Designing a minibinder against a DUF4426 protein from Spiribacter salinus

A tryptophan sits on a strand of the target, the DUF4426 domain-containing protein from Spiribacter salinus, with acidic residues just before it in the chain. The starting design, a 76-residue minibinder, laid two helices against this site. Every structure and binding outcome below came from a computer model, and none was measured in the laboratory.

Target sequence: MTTMHRFLVRSTALMLLALAITASAQRAETFDDYEVHYNAIPTGSLNPSVAESYGILRSRTKALVMITVLQDGQPVPASVEIGVRDDREDLRDIPAQRVREDDWVSYIGTFDYEPDESLNFELMVNPHGPGGPYAVRFRQAVPGVD

Starting binder sequence: MNYKDMTEEEKEELVYELELEWGRLALKLIPIEMILQDVKNSGKLPETTGKNATKYKKKVLAQMAAVEKKIEEVEQ

Folding the sequences together gives this model.
Amino acid sequence: MTTMHRFLVRSTALMLLALAITASAQRAETFDDYEVHYNAIPTGSLNPSVAESYGILRSRTKALVMITVLQDGQPVPASVEIGVRDDREDLRDIPAQRVREDDWVSYIGTFDYEPDESLNFELMVNPHGPGGPYAVRFRQAVPGVD
Amino acid sequence: MNYKDMTEEEKEELVYELELEWGRLALKLIPIEMILQDVKNSGKLPETTGKNATKYKKKVLAQMAAVEKKIEEVEQ
């Protein structure tokens, strides 16, 4: 009973989170043979097991930006530098954490945010191919969690 | 694997480690779903982008189901 109940809650919460993520405005930018996919989400929206597995602090005041670099549809490693700022502040350099599992690789950076505040992101992405590094700039608001 | 010889504390520790494995797998679904959404919104991304993301999604879901089955077996 307890295991079944916990499992259903975990599975349901992840499915709802995945749907909410797919409903967000998503962006991709293409450079040479590479695609850079990026989005920011609140850490408080993560399933607790997901957050714990990567040492992500779930919080009402923390967000993460996730970056995945594809080459021919396959995730590839890259050097990723993450800058975040609001309109009034200097760029904050956010440490990028590599998320690697089997043949998947993505990069995340966690940062403090105010819900619904539009933020400016500046990424430098270097997959160490013939071109690059690539500059990616985007503006996004991250919703609050309740 | 002989879970019947494990103490309750050993079982709890194993389930915790399996839940962490599940969490690492489930995290991969986040960027995979982001990529699939970008394919739908853009219409300009290569066909392989969506096909490969779909393939990754199926693999990850199968891996998560296997972990869930192990948890059930440990807790029986």

The tryptophan, Trp104, was surrounded by the binder's Lys28, Pro31, Ile32 and Ile35 from the first helix and Tyr56 from the second. Each variant carried edits to the binder and was compared with the template, meaning the best design up to that point.

The first variant, I30F+Y56K, was predicted to bind more weakly. In the first helix, Ile30 had rested on the target's Met66, and the larger phenylalanine also reached Leu17, Ile41 and Leu46. Lys56 kept the contact with Trp104 and made a salt bridge to the target's Asp103, but gave up the tyrosine's hold on Gln74 and Pro75. Either edit could have been responsible, and neither was kept.

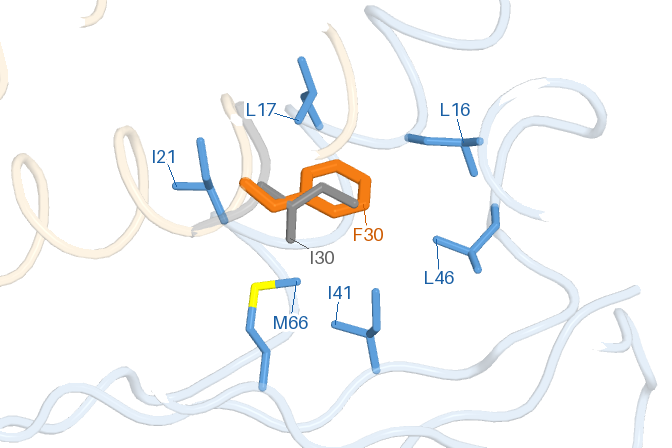
I30F near the target's Leu17, Ile41, Leu46 and Met66, with the old side chain gray, the new one orange and target residues blue. The close-ups each come from a single predicted structure, whose polar contacts are dashed; a bond that most other predictions lack is treated as absent in the text.

W22Y+T49R was predicted to bind far more weakly, and the model could not place it reliably. The binder's Trp22 had lain against the target's Asn47, while Thr49, in the second helix, had hydrogen-bonded to the target's Glu35. An arginine beside a glutamate looks attractive, but it may have been too long for a place that held a threonine. The smaller ring at 22 could also have mattered.

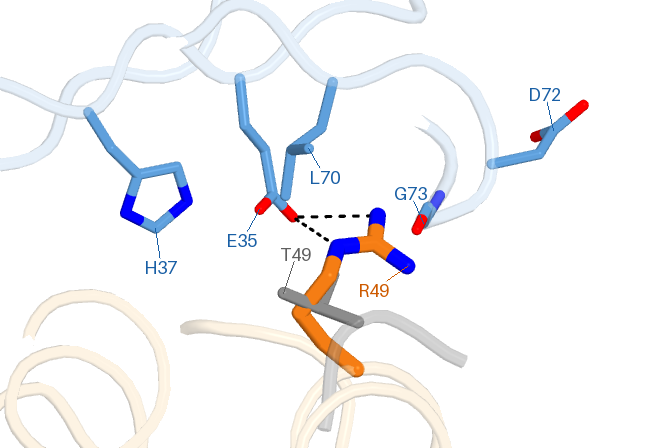
T49R near the target's Glu35, His37 and Asp72.

K28R left predicted binding about the same. The binder's Lys28 had packed against Glu101 and Trp104 and paired with Asp102. Arginine paired with both acids and still touched the tryptophan. Either long, positive side chain seemed to suit this acidic patch, and the template kept its lysine.

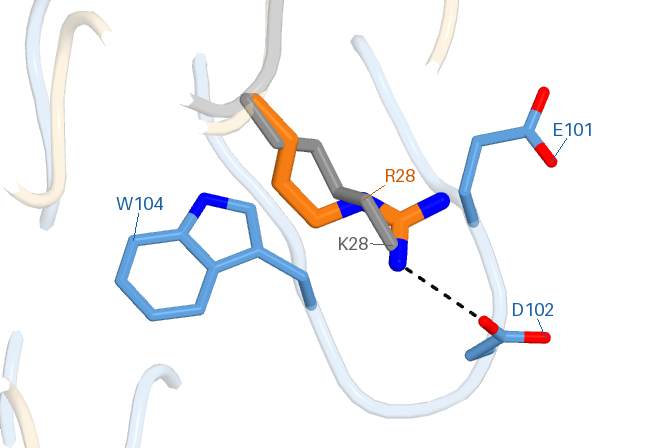
K28R with the target's Glu101, Asp102 and Trp104.

For A26V+I35T, the prediction was weaker binding. Valine at binder position 26 settled against the target's Val50, which alanine had only grazed. Ile35, however, had spanned the target's His37, Leu70 and Trp104, and threonine retained only His37. A small polar residue was plausibly a poor match for that greasy surface, though the edits were not tried separately.

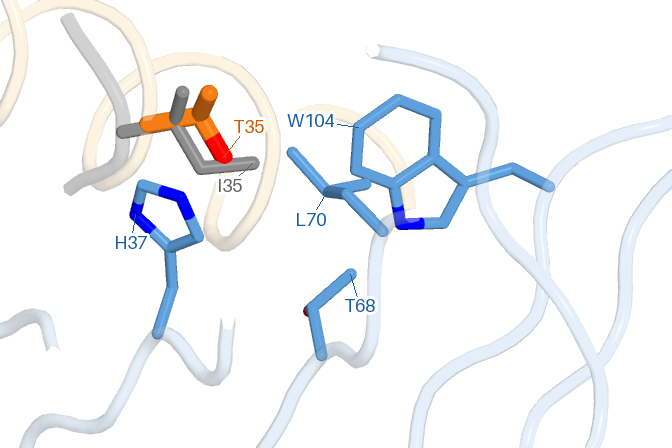
I35T with the target's His37, Leu70 and Trp104.

D38N+Y56K was predicted to bind more tightly and became the template. Late in the binder's first helix, Asn38 preserved the aspartate's hydrogen bond to the target's His37 and added one to the backbone of Arg27. An amide can donate hydrogen bonds, which a carboxylate cannot. Lys56 again paired with the target's Asp103 beside Trp104. Since Y56K had now appeared with opposite outcomes, I30F became the likelier culprit in the first variant.

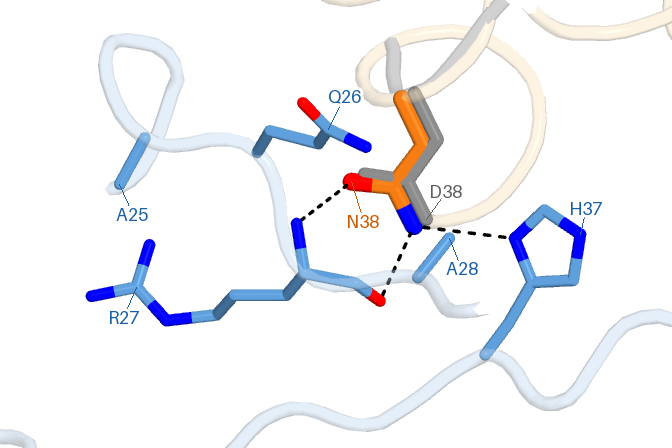
D38N with the target's Arg27, Ala28 and His37.

Y16F+I30L was predicted to bind more weakly than this new template. Without a hydroxyl, binder residue 16 lost its hydrogen bond to the target's Glu52 and hardly met it at all. Leu30 stayed on the target's Met66 but lost Ile41, which isoleucine had reached in the template. Even these conservative edits each removed a contact, and either loss might have counted.

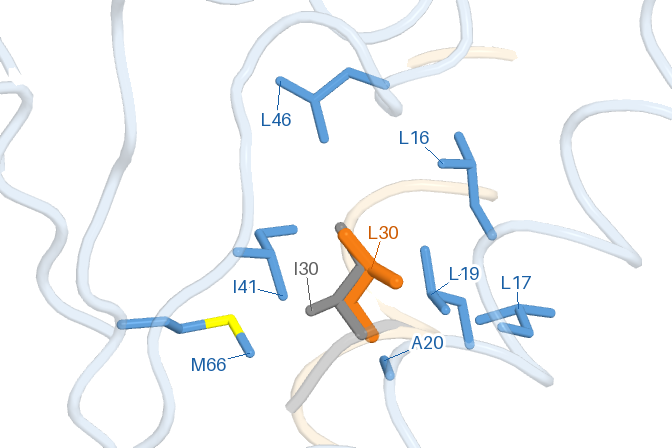
I30L near the target's Ile41 and Met66.

With M34Q+N38K, predicted binding became far weaker, and no trustworthy complex emerged. The binder's Met34 had lain across the target's His37, Tyr38 and Asn39, one helical turn from the hydrogen bonds of the binder's Asn38. Glutamine made a nonpolar contact polar, and lysine brought a positive charge toward the target's Arg27. Either change could have unsettled this stretch of the helix.

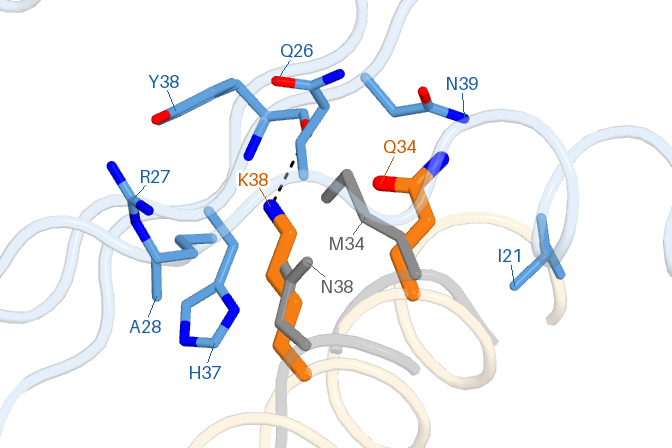
M34Q+N38K near the target's Arg27, His37, Tyr38 and Asn39.

R24Y+E68S made little difference to predicted binding and was set aside. The binder's Arg24 had formed a salt bridge with the target's Glu101. Tyrosine gave that up but stayed against Tyr54 and hydrogen-bonded to the target's backbone at Ser53, perhaps an even trade. Binder position 68, in the second helix, made no lasting contact as either residue.

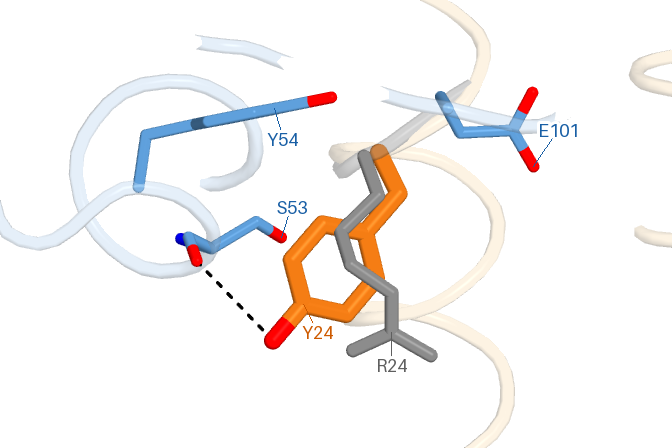
R24Y with the target's Ser53, Tyr54 and Glu101.

L45Y was predicted to bind more tightly, and it was carried forward. From the loop between the binder's helices, leucine had touched only the target's Glu35. Tyrosine also covered Ala28 and Gln26, making a hydrogen bond to the latter. A ring with a polar tip could suit this partly polar surface, although one comparison could not establish how much those contacts were worth.

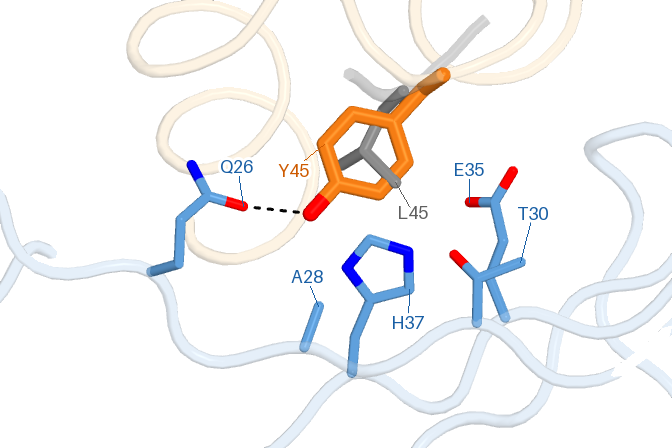
L45Y with the target's Gln26, Ala28 and Glu35.

Predicted binding was essentially unchanged by E33Q. In the first helix, Glu33 had touched the target's Leu17, and glutamine touched Ile21 instead. Neither formed a polar bond with the target, so the charge probably mattered little. The template stayed as it was.

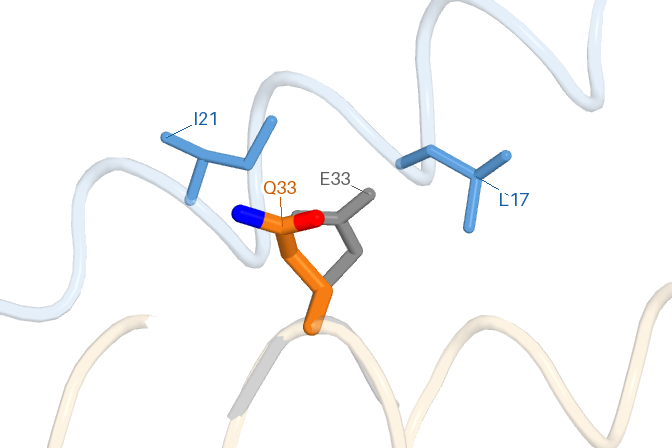
E33Q with the target's Leu17 and Ile21.

K28G+N38Q was predicted to bind far more weakly. Glycine erased binder residue 28's contacts with Glu101, Asp102 and Trp104, and it also tends to destabilize helices. Gln38 still bonded to the backbone of the target's Arg27 but lost the hydrogen bond to His37. Elsewhere, the binder's Arg24 lost its salt bridge and Pro31 slipped off Trp104. The missing lysine was the more obvious suspect, though glutamine may have contributed.

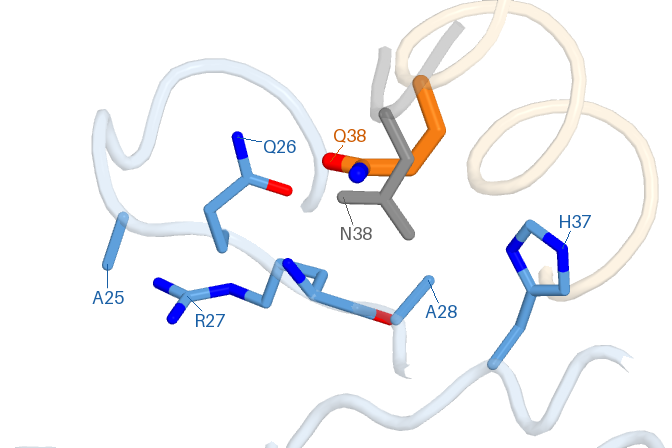
N38Q with the target's Arg27 and His37.

Weaker binding was predicted for L20K+N41D. Lysine at binder position 20 kept the backbone hydrogen bond to the target's Ser53, but it lost leucine's packing against Glu52 and formed no salt bridge in return. Position 41, at the end of the first helix, only brushed the target before and after. The lost packing offered a possible explanation, and a reminder that nearby opposite charges need not pair.

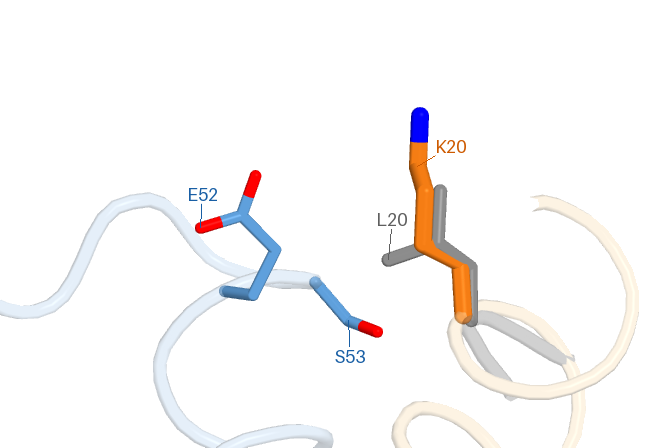
L20K with the target's Glu52 and Ser53.

P31N+I35V was predicted to bind more tightly and became the template. The binder's Pro31 had packed against Met66 and Trp104. Asparagine stayed on the tryptophan and hydrogen-bonded to the target's Thr68 and Ser106, whose hydroxyls a proline side chain cannot engage. Removing a mid-helix proline may also have steadied the backbone. Val35 retained the target's His37, Leu70 and Trp104, while the binder's Lys28 gained a salt bridge to Asp103. The chemistry pointed toward Asn31, but the gain belonged to the pair.

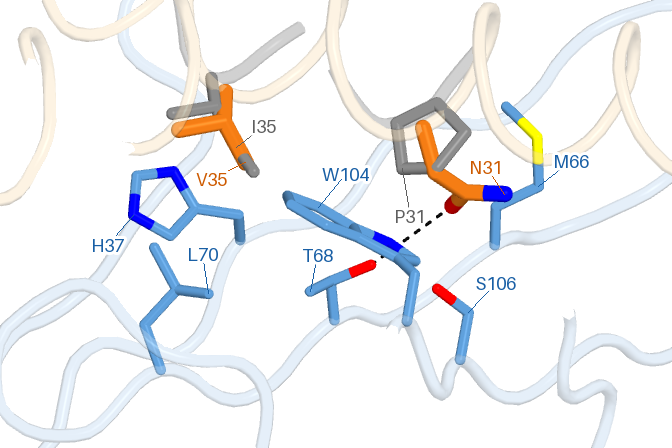
P31N+I35V with the target's Thr68, Leu70, Trp104 and Ser106.

K44R+Y45L was predicted to bind about as tightly as the template and was not adopted. In the binder's loop, Lys44 had only skimmed the target's Gln26, and arginine found no stable partner. Leu45 fell back to touching Glu35 alone. The contacts did not explain why losing the tyrosine cost so little after its earlier gain.

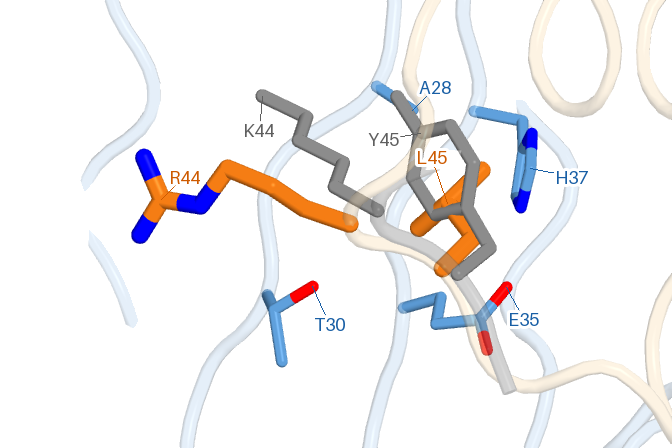
K44R+Y45L near the target's Ala28, Glu35 and His37, with the old binder laid onto the new pose.

N38D+N52V likewise gave no clear change in predicted binding. The binder's Asp38 replaced the bond to the target's Arg27 backbone with a salt bridge to its side chain, and kept the hydrogen bond to His37. In the second helix, Val52 still touched the target's Gly73 but lost asparagine's hydrogen bonds to Gly73 and Gln74. Unless the edits offset each other, neither asparagine was essential. Both stayed in the template.

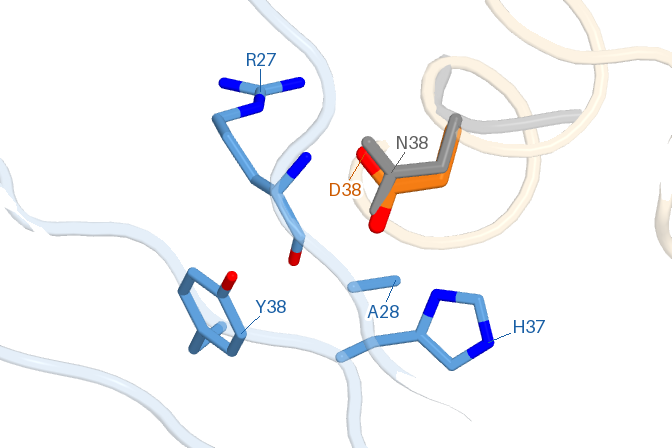
N38D with the target's Arg27, Ala28 and His37, with the old binder laid onto the new pose.

With N38T+Y45L, predicted binding again held roughly level, so the template stood. The binder's Thr38 packed against the target's Ala28 and His37 without the asparagine's hydrogen bonds, and Leu45 lost the bond to Gln26. These polar contacts were apparently dispensable in this template.

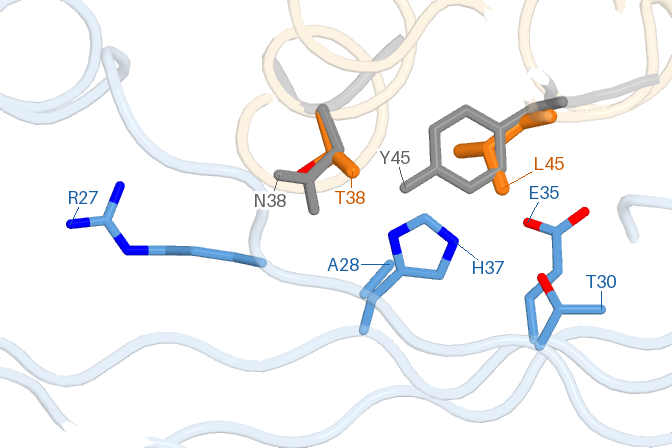
N38T+Y45L near the target's Arg27, Ala28 and Glu35, with the old binder laid onto the new pose.

E19M+V35I was predicted to bind much as the template did and was not kept. Binder position 19, in the first helix, barely reached the target as either residue. Ile35 held the same target residues as valine and added Thr68. Both branched nonpolar side chains seemed to fit, which supported Asn31 as the likelier source of the earlier gain.

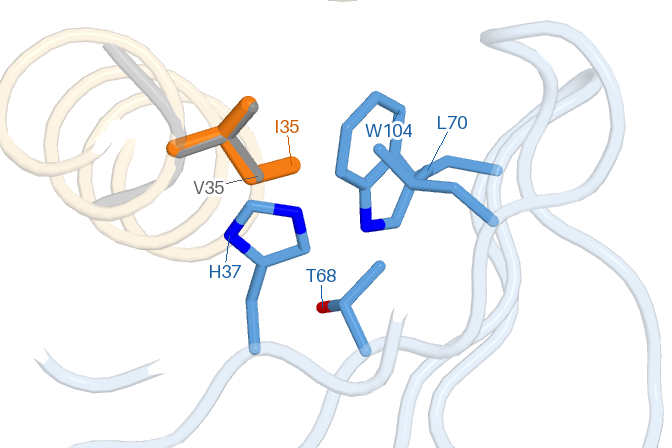
V35I with the target's His37, Thr68, Leu70 and Trp104, with the old binder laid onto the new pose.

Y45V neither tightened nor weakened predicted binding appreciably. Valine left the target's Gln26, Ala28 and Glu35 for His37, while the binder's neighboring Pro46 moved against Glu35. The loop seemed able to settle in more than one way, and the tyrosine may have mattered less once Asn31 and Val35 were present. The template was retained.

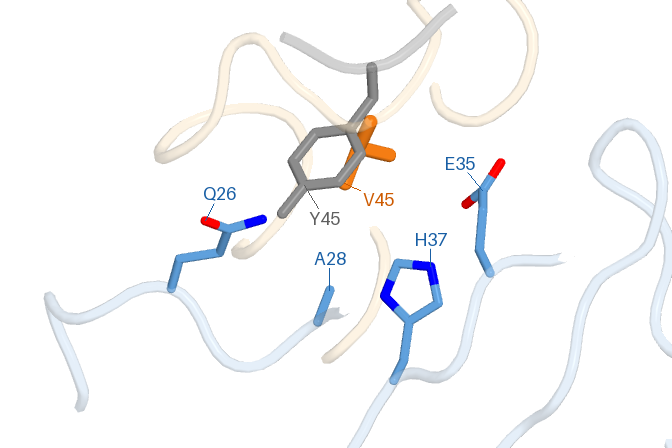
Y45V near the target's Gln26, Glu35 and His37, with the old binder laid onto the new pose.

The best design overall therefore carried P31N+I35V+D38N+L45Y+Y56K. It was predicted to bind far more tightly than the starting design, and its interface was modelled with confidence.

Final binder sequence: MNYKDMTEEEKEELVYELELEWGRLALKLINIEMVLQNVKNSGKYPETTGKNATKKKKKVLAQMAAVEKKIEEVEQ

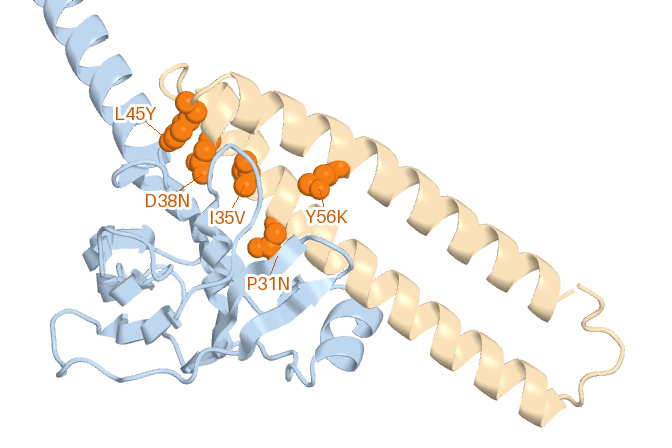
The whole final complex, with the target pale blue, the binder pale orange and side chains that differ from the start as orange spheres.

Taken together, the predictions favored a binder that enclosed the target's Trp104 and matched the chemistry around it. That meant valine or isoleucine at binder position 35, against the tryptophan and Leu70, and asparagine at 31, facing the hydroxyls of Thr68 and Ser106. It also meant lysine or arginine at 28 and lysine at 56 for the target's acidic stretch from Glu101 to Asp103. The best design further retained its own Tyr16, Leu20, Trp22, Ile30, Met34 and Thr49, each replaced only in variants predicted to bind more weakly. Binder position 38 accepted asparagine, aspartate or threonine, and tyrosine at 45 helped once but later appeared replaceable.

The predictions argued against stripping the side chain from binder position 28, putting polar residues at 34 or 35, reshaping Ile30, and placing long side chains at 38 or long positive ones at 20 or 49. Each of these warnings came from paired edits, so they mark likely hazards without proving any single edit at fault.